Q: A lone histidine lies among the leucines and isoleucines of this site on an archaeal CRISPR-associated protein. Here are the sequences.

Target: MTELIACLSTGKGTWGHVNRLIQDQEWDKIFLITNEFGKENFTVEKEAEFIIIQQSQGLIELRDQIEKSLKDKVKGTEVAVNFVSGTGKEHTALISALLRLGVGIRLTALTKDGIKEL

Starting minibinder: SSSSEEDEELEKLADEVVAIANEADSDGDGEISDEEEKAAVKKSARRRGRKSLAKILAYLVEIAKNDPDEEVRQLARQTAKEAAERFLKSLS

Predicted complex (target, then binder):
């Protein structure tokens, strides 16, 4: 099972990198954490599940929403995660949620040589 | 300040965790039976999991030191402690 979780920041500067990460490997499931603007404007040709957040949410509420959204949907024992897009708030909330779910984290990066596990 | 001291202690812990993770990575063997190969694959997967957790710990420490939002810094510190505990348990 090869599942990917990534964030989409409020600005588009890193969206190309996220799209390349999605395209450069086959993923059984893709989760994108973003707001309504990201959902409406991020163009992806593969099926992805959007977890819609609001920047005004408190940090603990955000962590709990991510945990709830991923529970029962992540099927593997670990997931690939990339942090090129998003903020420390979203990244910390996501890491905290994954640890609480007992899901392993494979930190991944897109390099000039392709996707690598770090 | 007390948060500066806590961040320094977390940074030292993260450095130790990364060093342990890198040391285990150097333990390769070449020739093995099919049964040993399956065991080696499981062992390799556990090593990758520990290395990723060590890097996540280091990232959380960076957030704890540098994020402009105190609430984010505090959750990063708490989460780093949880990641470190999980890493240490994985060694036993």
């Amino acid at each position: 099972m090869t599942e990917l979780i990534a964030c989409l920041s409020t600005g588009k500067g890193t969206w190309g990198h996220v799209n390349r990460l999605i395209q450069d490997q086959e993923w059984d499931k893709i989760f994108l954490i973003t707001n309504e603007f990201g959902k409406e404007n991020f163009t992806v040709e593969k099926e992805a599940e959007f977890i819609i957040i609001q920047q005004s949410q408190g940090l603990i509420e955000l962590r709990d929403q991510i945990e709830k959204s991923l529970k029962d949907k992540v099927k593997g024992t670990e997931v690939a995660v990339n942090f090129v897009s998003g903020t420390g708030k979203e990244h910390t909330a996501l890491i905290s949620a994954l640890l609480r779910l007992g899901v392993g984290i494979r930190l991944t990066a897109l390099t000039k040589d392709g996707i690598k596990e770090l | 300040s007390s948060s500066s001291e806590e961040d320094e202690e977390l940074e030292k812990l993260a450095d130790e965790v990364v060093a342990i993770a890198n040391e285990a990575d150097s333990d390769g063997d070449g020739e093995i039976s099919d049964e040993e190969e399956k065991a080696a694959v499981k062992k390799s997967a556990r090593r990758r999991g520990r290395k990723s957790l060590a890097k996540i710990l280091a990232y959380l420490v960076e957030i704890a030191k540098n994020d402009p939002d105190e609430e984010v810094r505090q959750l990063a510190r708490q989460t780093a402690k949880e990641a470190a505990e999980r890493f240490l348990k994985s060694l036993s």

How do they meet?

A: The binder's second and third helices cover the site, with its Y59 hydrogen-bonding to that histidine, the target's H91. All structures and binding outcomes here are computational, predicted rather than measured. Each variant is compared with the template, the best design so far, and edits always refer to the binder.

Q: What about S52A+I63M+L75Q? S52 hydrogen-bonds to the target's L107 backbone, I63 grazes its G88 and T92, and L75 rests on its L59, I60 and T92.

A: The calculation strongly disfavors it and finds no reliable pose. Losing a hydrogen bond and putting polar glutamine on a greasy patch could both hurt.

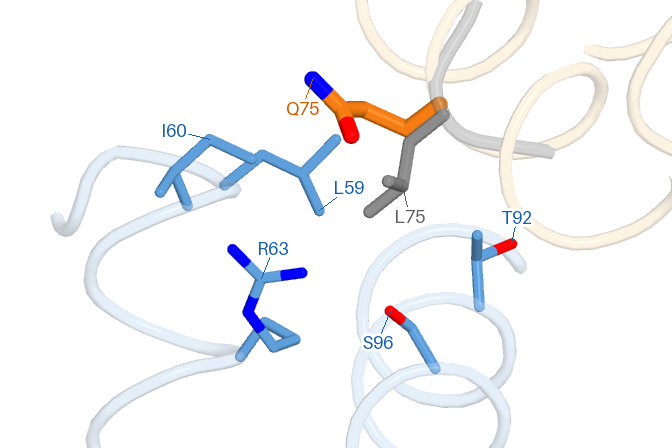
L75Q, overlaid on the earlier pose near the target's L59, I60 and T92, with the old side chain gray, the new orange and target residues blue. These views use one predicted model apiece and draw its polar contacts as dashes; the description keeps to bonds found in a majority of the models.

Q: And I56V+I63V+E71P+A76E? On the target, I56 touches I95 and I105, E71 touches L59, and I63 and A76 skim T92.

A: It comes out behind in the prediction. V56 adds the target's L107, V63 meets its G88 and E76 its T92, but P71 loses contact. Proline may disturb the third helix, whose L75 and T79 also shed contacts.

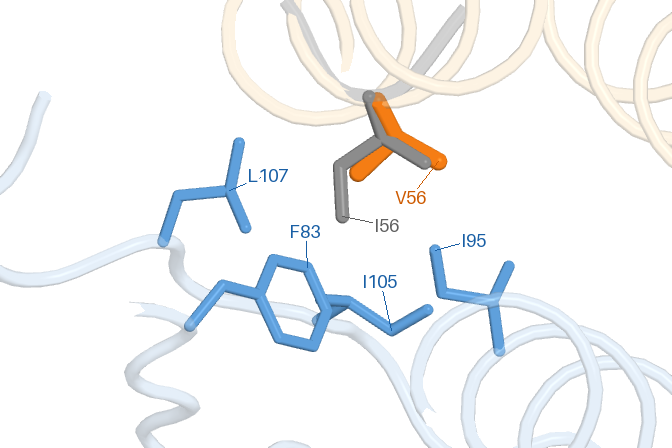
I56V beside the target's I95, I105 and L107.

Q: In E37D+G49L+E82L, only E82 starts near the target, brushing its L99. What happens?

A: This variant outperforms in silico and becomes the template. L49 packs on the target's E78 and L82 on its L99, while D37 stays clear. The leucines plausibly bury more surface, though neither is tested alone.

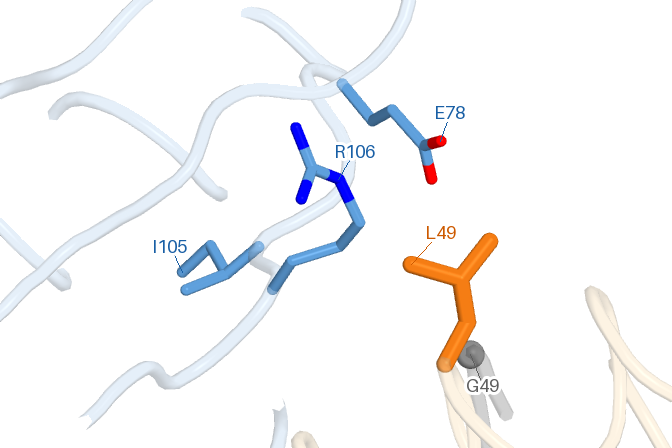
G49L near the target's E78, I105 and R106.

Q: How does K55R+Y59R+A76L fare? K55 touches the target's L118, Y59 lies against its F83 and H91, and A76 grazes its T92.

A: It falls far behind in the prediction, without a dependable pose. Trading tyrosine's ring for a charge in a largely nonpolar spot is a likely cause.

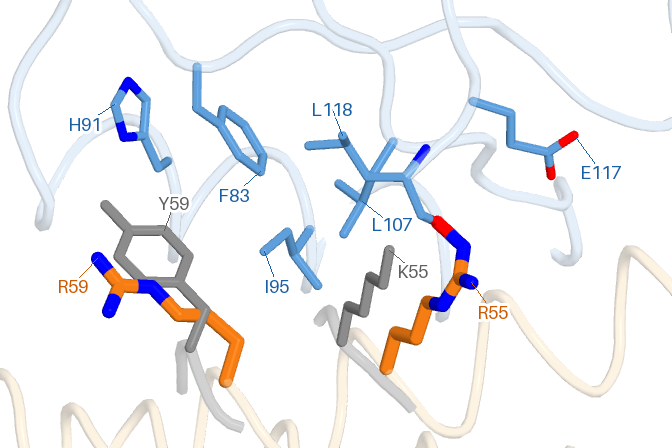
K55R and Y59R among the target's F83, H91, L107 and L118.

Q: What of E9A+D37F+R48G? E9 and D37 make no lasting contact, and R48 just reaches the target's E117.

A: The calculation disfavors it. None of the new residues engages the target, and the binder's L49 leaves the target's E78. Glycine may loosen the helix.

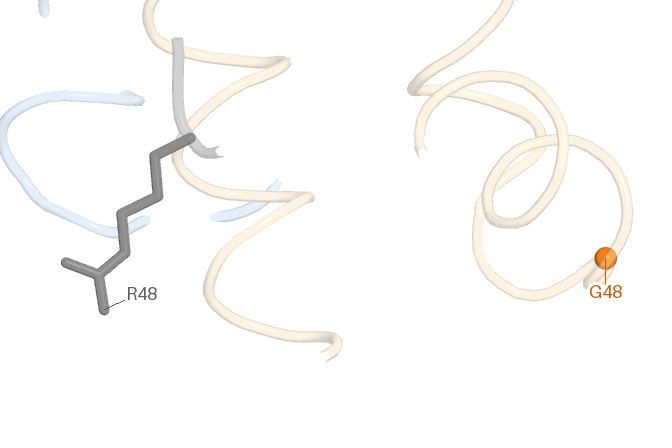
R48G, with the old binder overlaid on the new pose and no target residue close enough to draw.

Q: Take L53E+L60S+V72T. L53 brushes the target's L99, L60 packs on its I95, and V72 on its K89.

A: It underperforms in silico. E53 hydrogen-bonds to the target's I105 backbone, but S60 and T72 make only glancing contacts. Lost nonpolar packing probably outweighs the new bond.

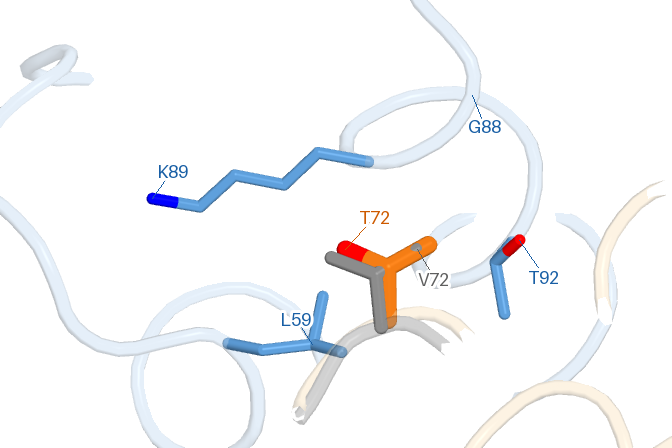
V72T near the target's L59, G88, K89 and T92.

Q: And L60M+D67W+A83D? L60 touches the target's I95, D67 skims its G88 and K89, and A83 its L99.

A: The prediction puts it behind. Yet M60 adds the target's T92, W67 packs on its T87 and G88, and D83 hydrogen-bonds to its S96. These contacts don't explain the result, although aspartate generally suits helices poorly.

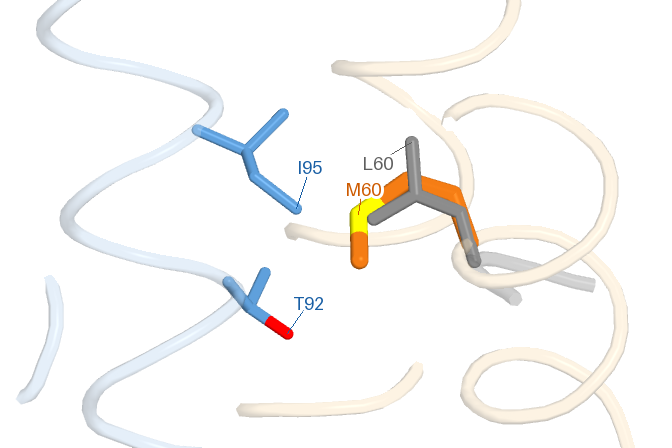
L60M beside the target's T92 and I95.

Q: What about L49N+V72T+T79I+L82W? On the target, L49 meets E78, V72 meets K89, T79 meets I95 and S96, and L82 meets L99.

A: It underperforms by a wide margin in silico. T72 and W82 keep their partners, but N49 scarcely reaches the target's E78 and I79 loses its I95. The binder's S52 and R86 both lose their hydrogen bonds to the target's backbone, suggesting poorer seating.

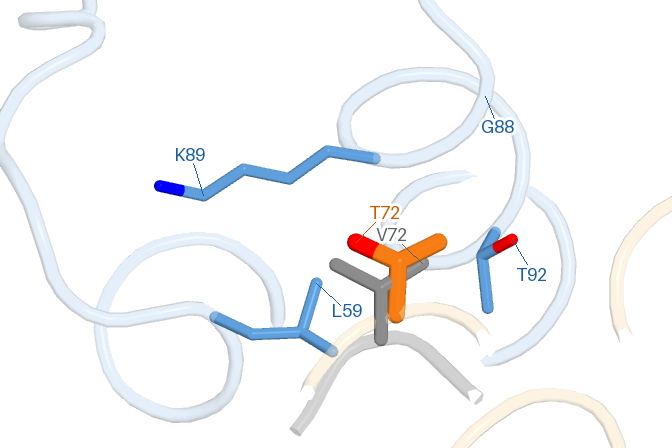
V72T with the target's K89 and nearby L59, G88 and T92.

Q: In E9R+A45R+K51R+L57V, none of the original residues steadily touches the target. How does it do?

A: It comes out ahead in the prediction and is the new template. R45 forms a salt bridge with the target's E78, despite the like charge of its R106 nearby. R51 grazes the target's L118, while R9 and V57 stay clear. The bridge is a plausible contributor.

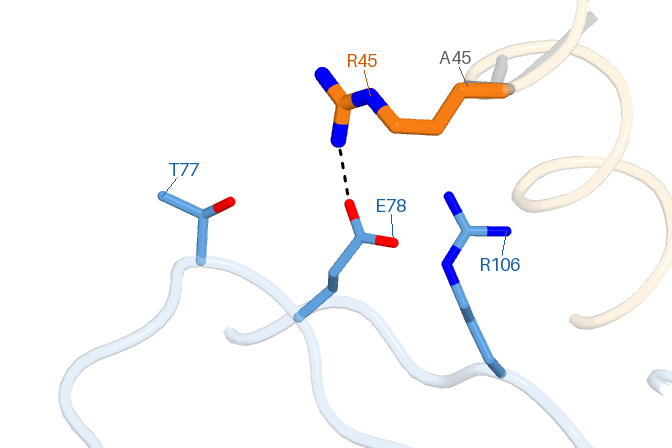
A45R near the target's T77, E78 and R106.

Q: And R48D+S52F+K55W+V72W? R48 pairs with the target's E117, S52 bonds to its L107 backbone, K55 touches its L118, and V72 its K89.

A: The calculation heavily disfavors it. The pose shifts: F52 reaches the target's F83 and W72 hydrogen-bonds to its T92, but W55 loses contact and both the E117 bridge and the L107 bond vanish. The large rings probably don't fit the original arrangement.

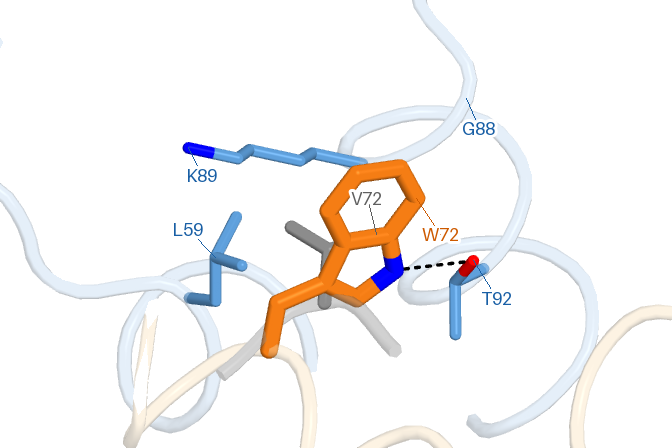
V72W among the target's L59, G88, K89 and T92.

Q: What does S26K+K55L+E62S do? Only K55 touches the target, at L118.

A: It comes out about level in the prediction, so the template stays. L55 packs on the target's L107 as well as L118, while K26 and S62 make no steady contact. The extra packing brings no evident net gain.

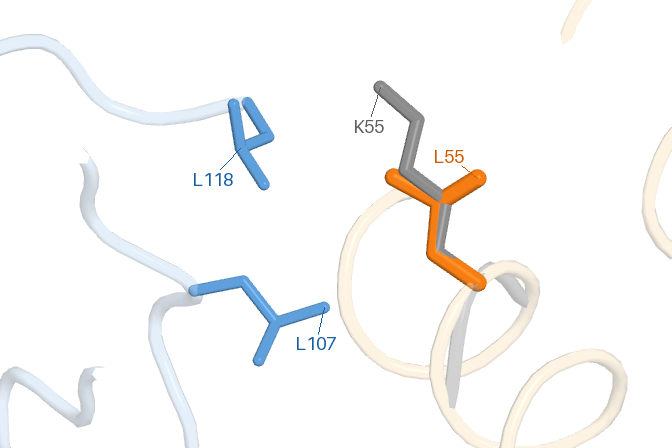
K55L beside the target's L107 and L118.

Q: Consider R45A+V72Y+L75N+A83P. On the target, R45 pairs with E78, V72 touches K89, L75 covers L59 and T92, and A83 grazes L99.

A: It lands far behind in the prediction, with no trustworthy pose. A lost bridge, a mid-helix proline and a bulkier residue 72 are all suspects, as is a polar amide at 75 again.

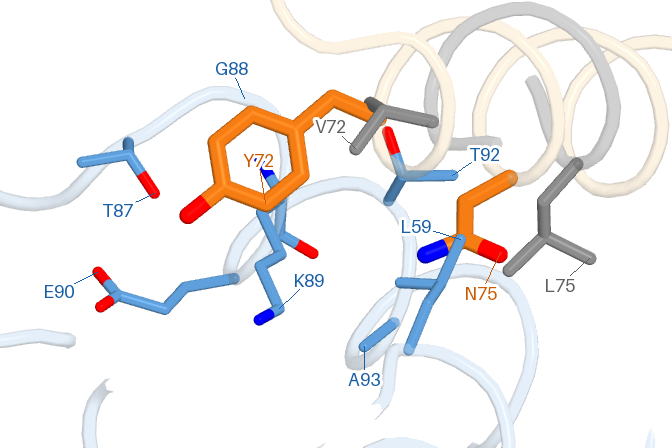
L75N and V72Y, overlaid on the earlier pose near the target's L59, K89 and T92.

Q: How about S52N+L60M+I63A? S52 nestles against the target's R106 and L107, L60 against its T92 and I95, and I63 skims its G88 and T92.

A: It is disfavored by the calculation. M60 keeps its partners and A63 still skims the target's T92, but N52 loses the backbone hydrogen bond. The binder's R48 also replaces R45 at the target's E78. Serine may simply fit this tight space better.

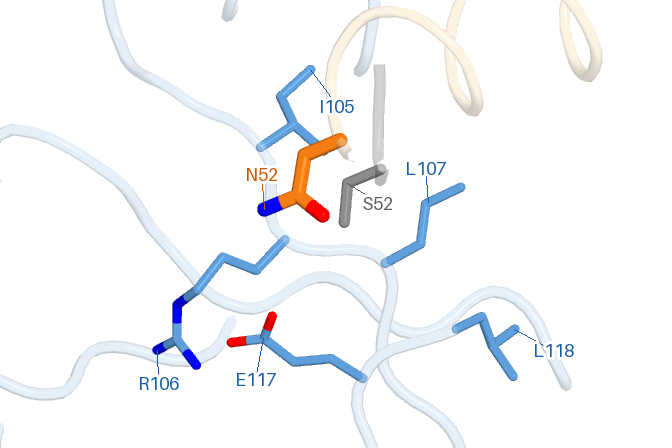
S52N near the target's I105, R106 and L107.

Q: And R45K+K55E+L60E? R45 bridges to the target's E78, K55 touches its L118, and L60 its T92 and I95.

A: In silico, it underperforms. K45 loses contact and E55 only brushes the target's L107 and L118. E60 hydrogen-bonds to the target's T92 but puts a charge against its I95. Lysine seems not to substitute for arginine, and acids likely suit these nonpolar surfaces poorly.

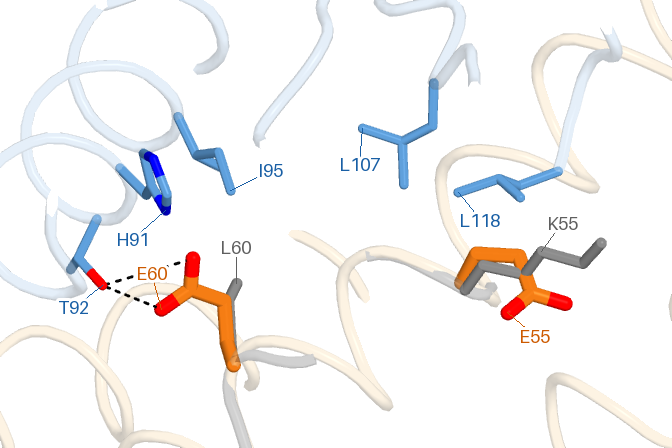
L60E and K55E near the target's T92, I95, L107 and L118.

Q: What of D25M+R50Q+K55L? D25 and R50 have no steady target contact, and K55 rests on the target's L118.

A: The calculation favors it, making it the template. L55 again spans the target's L107 and L118, while M25 and Q50 stay clear. Since K55L also appears in a level variant, the accompanying edits seem to matter, in ways the contacts don't reveal.

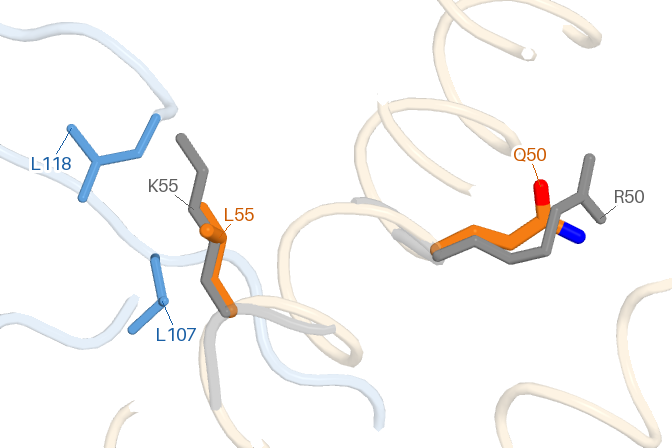
K55L and R50Q, with the target's L107 and L118.

Q: And R45H+L82I+A83R? R45 engages the target's E78 and R106, L82 packs on its L99, and A83 grazes that leucine.

A: It comes out behind in the prediction. R83 hydrogen-bonds to the target's L99 backbone, but I82 loses contact and H45 keeps only a hydrogen bond to the target's E78. Histidine's shorter reach and isoleucine's different branching may both cost.

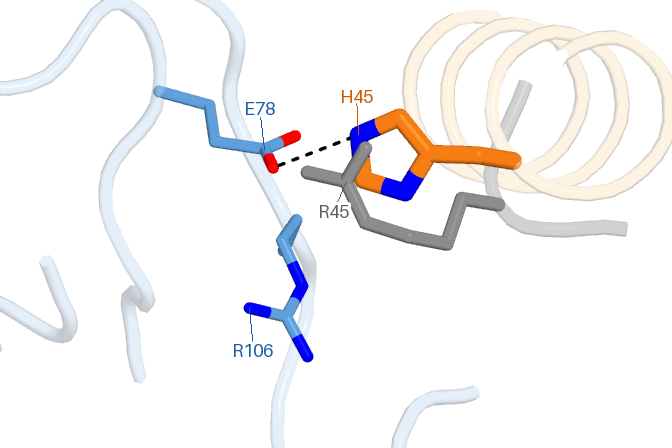
R45H beside the target's E78 and R106.

Q: Which design is best overall?

A: The one accumulating E37D+G49L+E82L, E9R+A45R+K51R+L57V and D25M+R50Q+K55L. It comes out far ahead of the start in the prediction, with a confidently modelled interface.

Final design: SSSSEEDERLEKLADEVVAIANEAMSDGDGEISDEEDKAAVKKSRRRRLQRSLALIVAYLVEIAKNDPDEEVRQLARQTAKLAAERFLKSLS

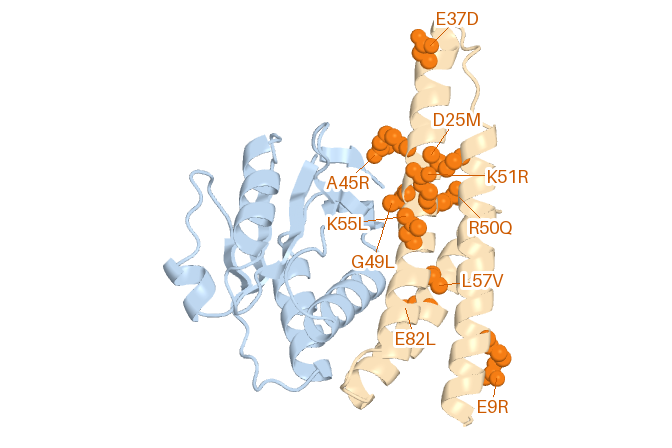
The final complex, with the target pale blue, the binder pale orange and side chains changed from the start as orange spheres.

Q: What does this target want from a binder?

A: The predictions favor a mostly nonpolar center, though grouped edits leave individual roles uncertain. The binder's Y59 lays a ring against the target's F83 and H91, while I56 and L60 cover its I95, joined by the small T79. The binder's V72 and L75 meet the target's L59, and leucines at 49, 55 and 82 extend the packing to its E78, L118 and L99.

Around that center, they favor a small hydrogen-bonding serine at 52, against the target's L107 backbone, and long-reaching arginines: 45 and 48 pair with the target's E78 and E117, while 51 and 86 bond to its backbone at L118 and L99.

They disfavor variants with polar or charged replacements at 60 and 75, arginine at 59, bulky rings at 52 and 72, or proline or glycine introduced into the contacting helices. Added contacts alone do not ensure better predicted binding, especially when existing backbone hydrogen bonds are lost.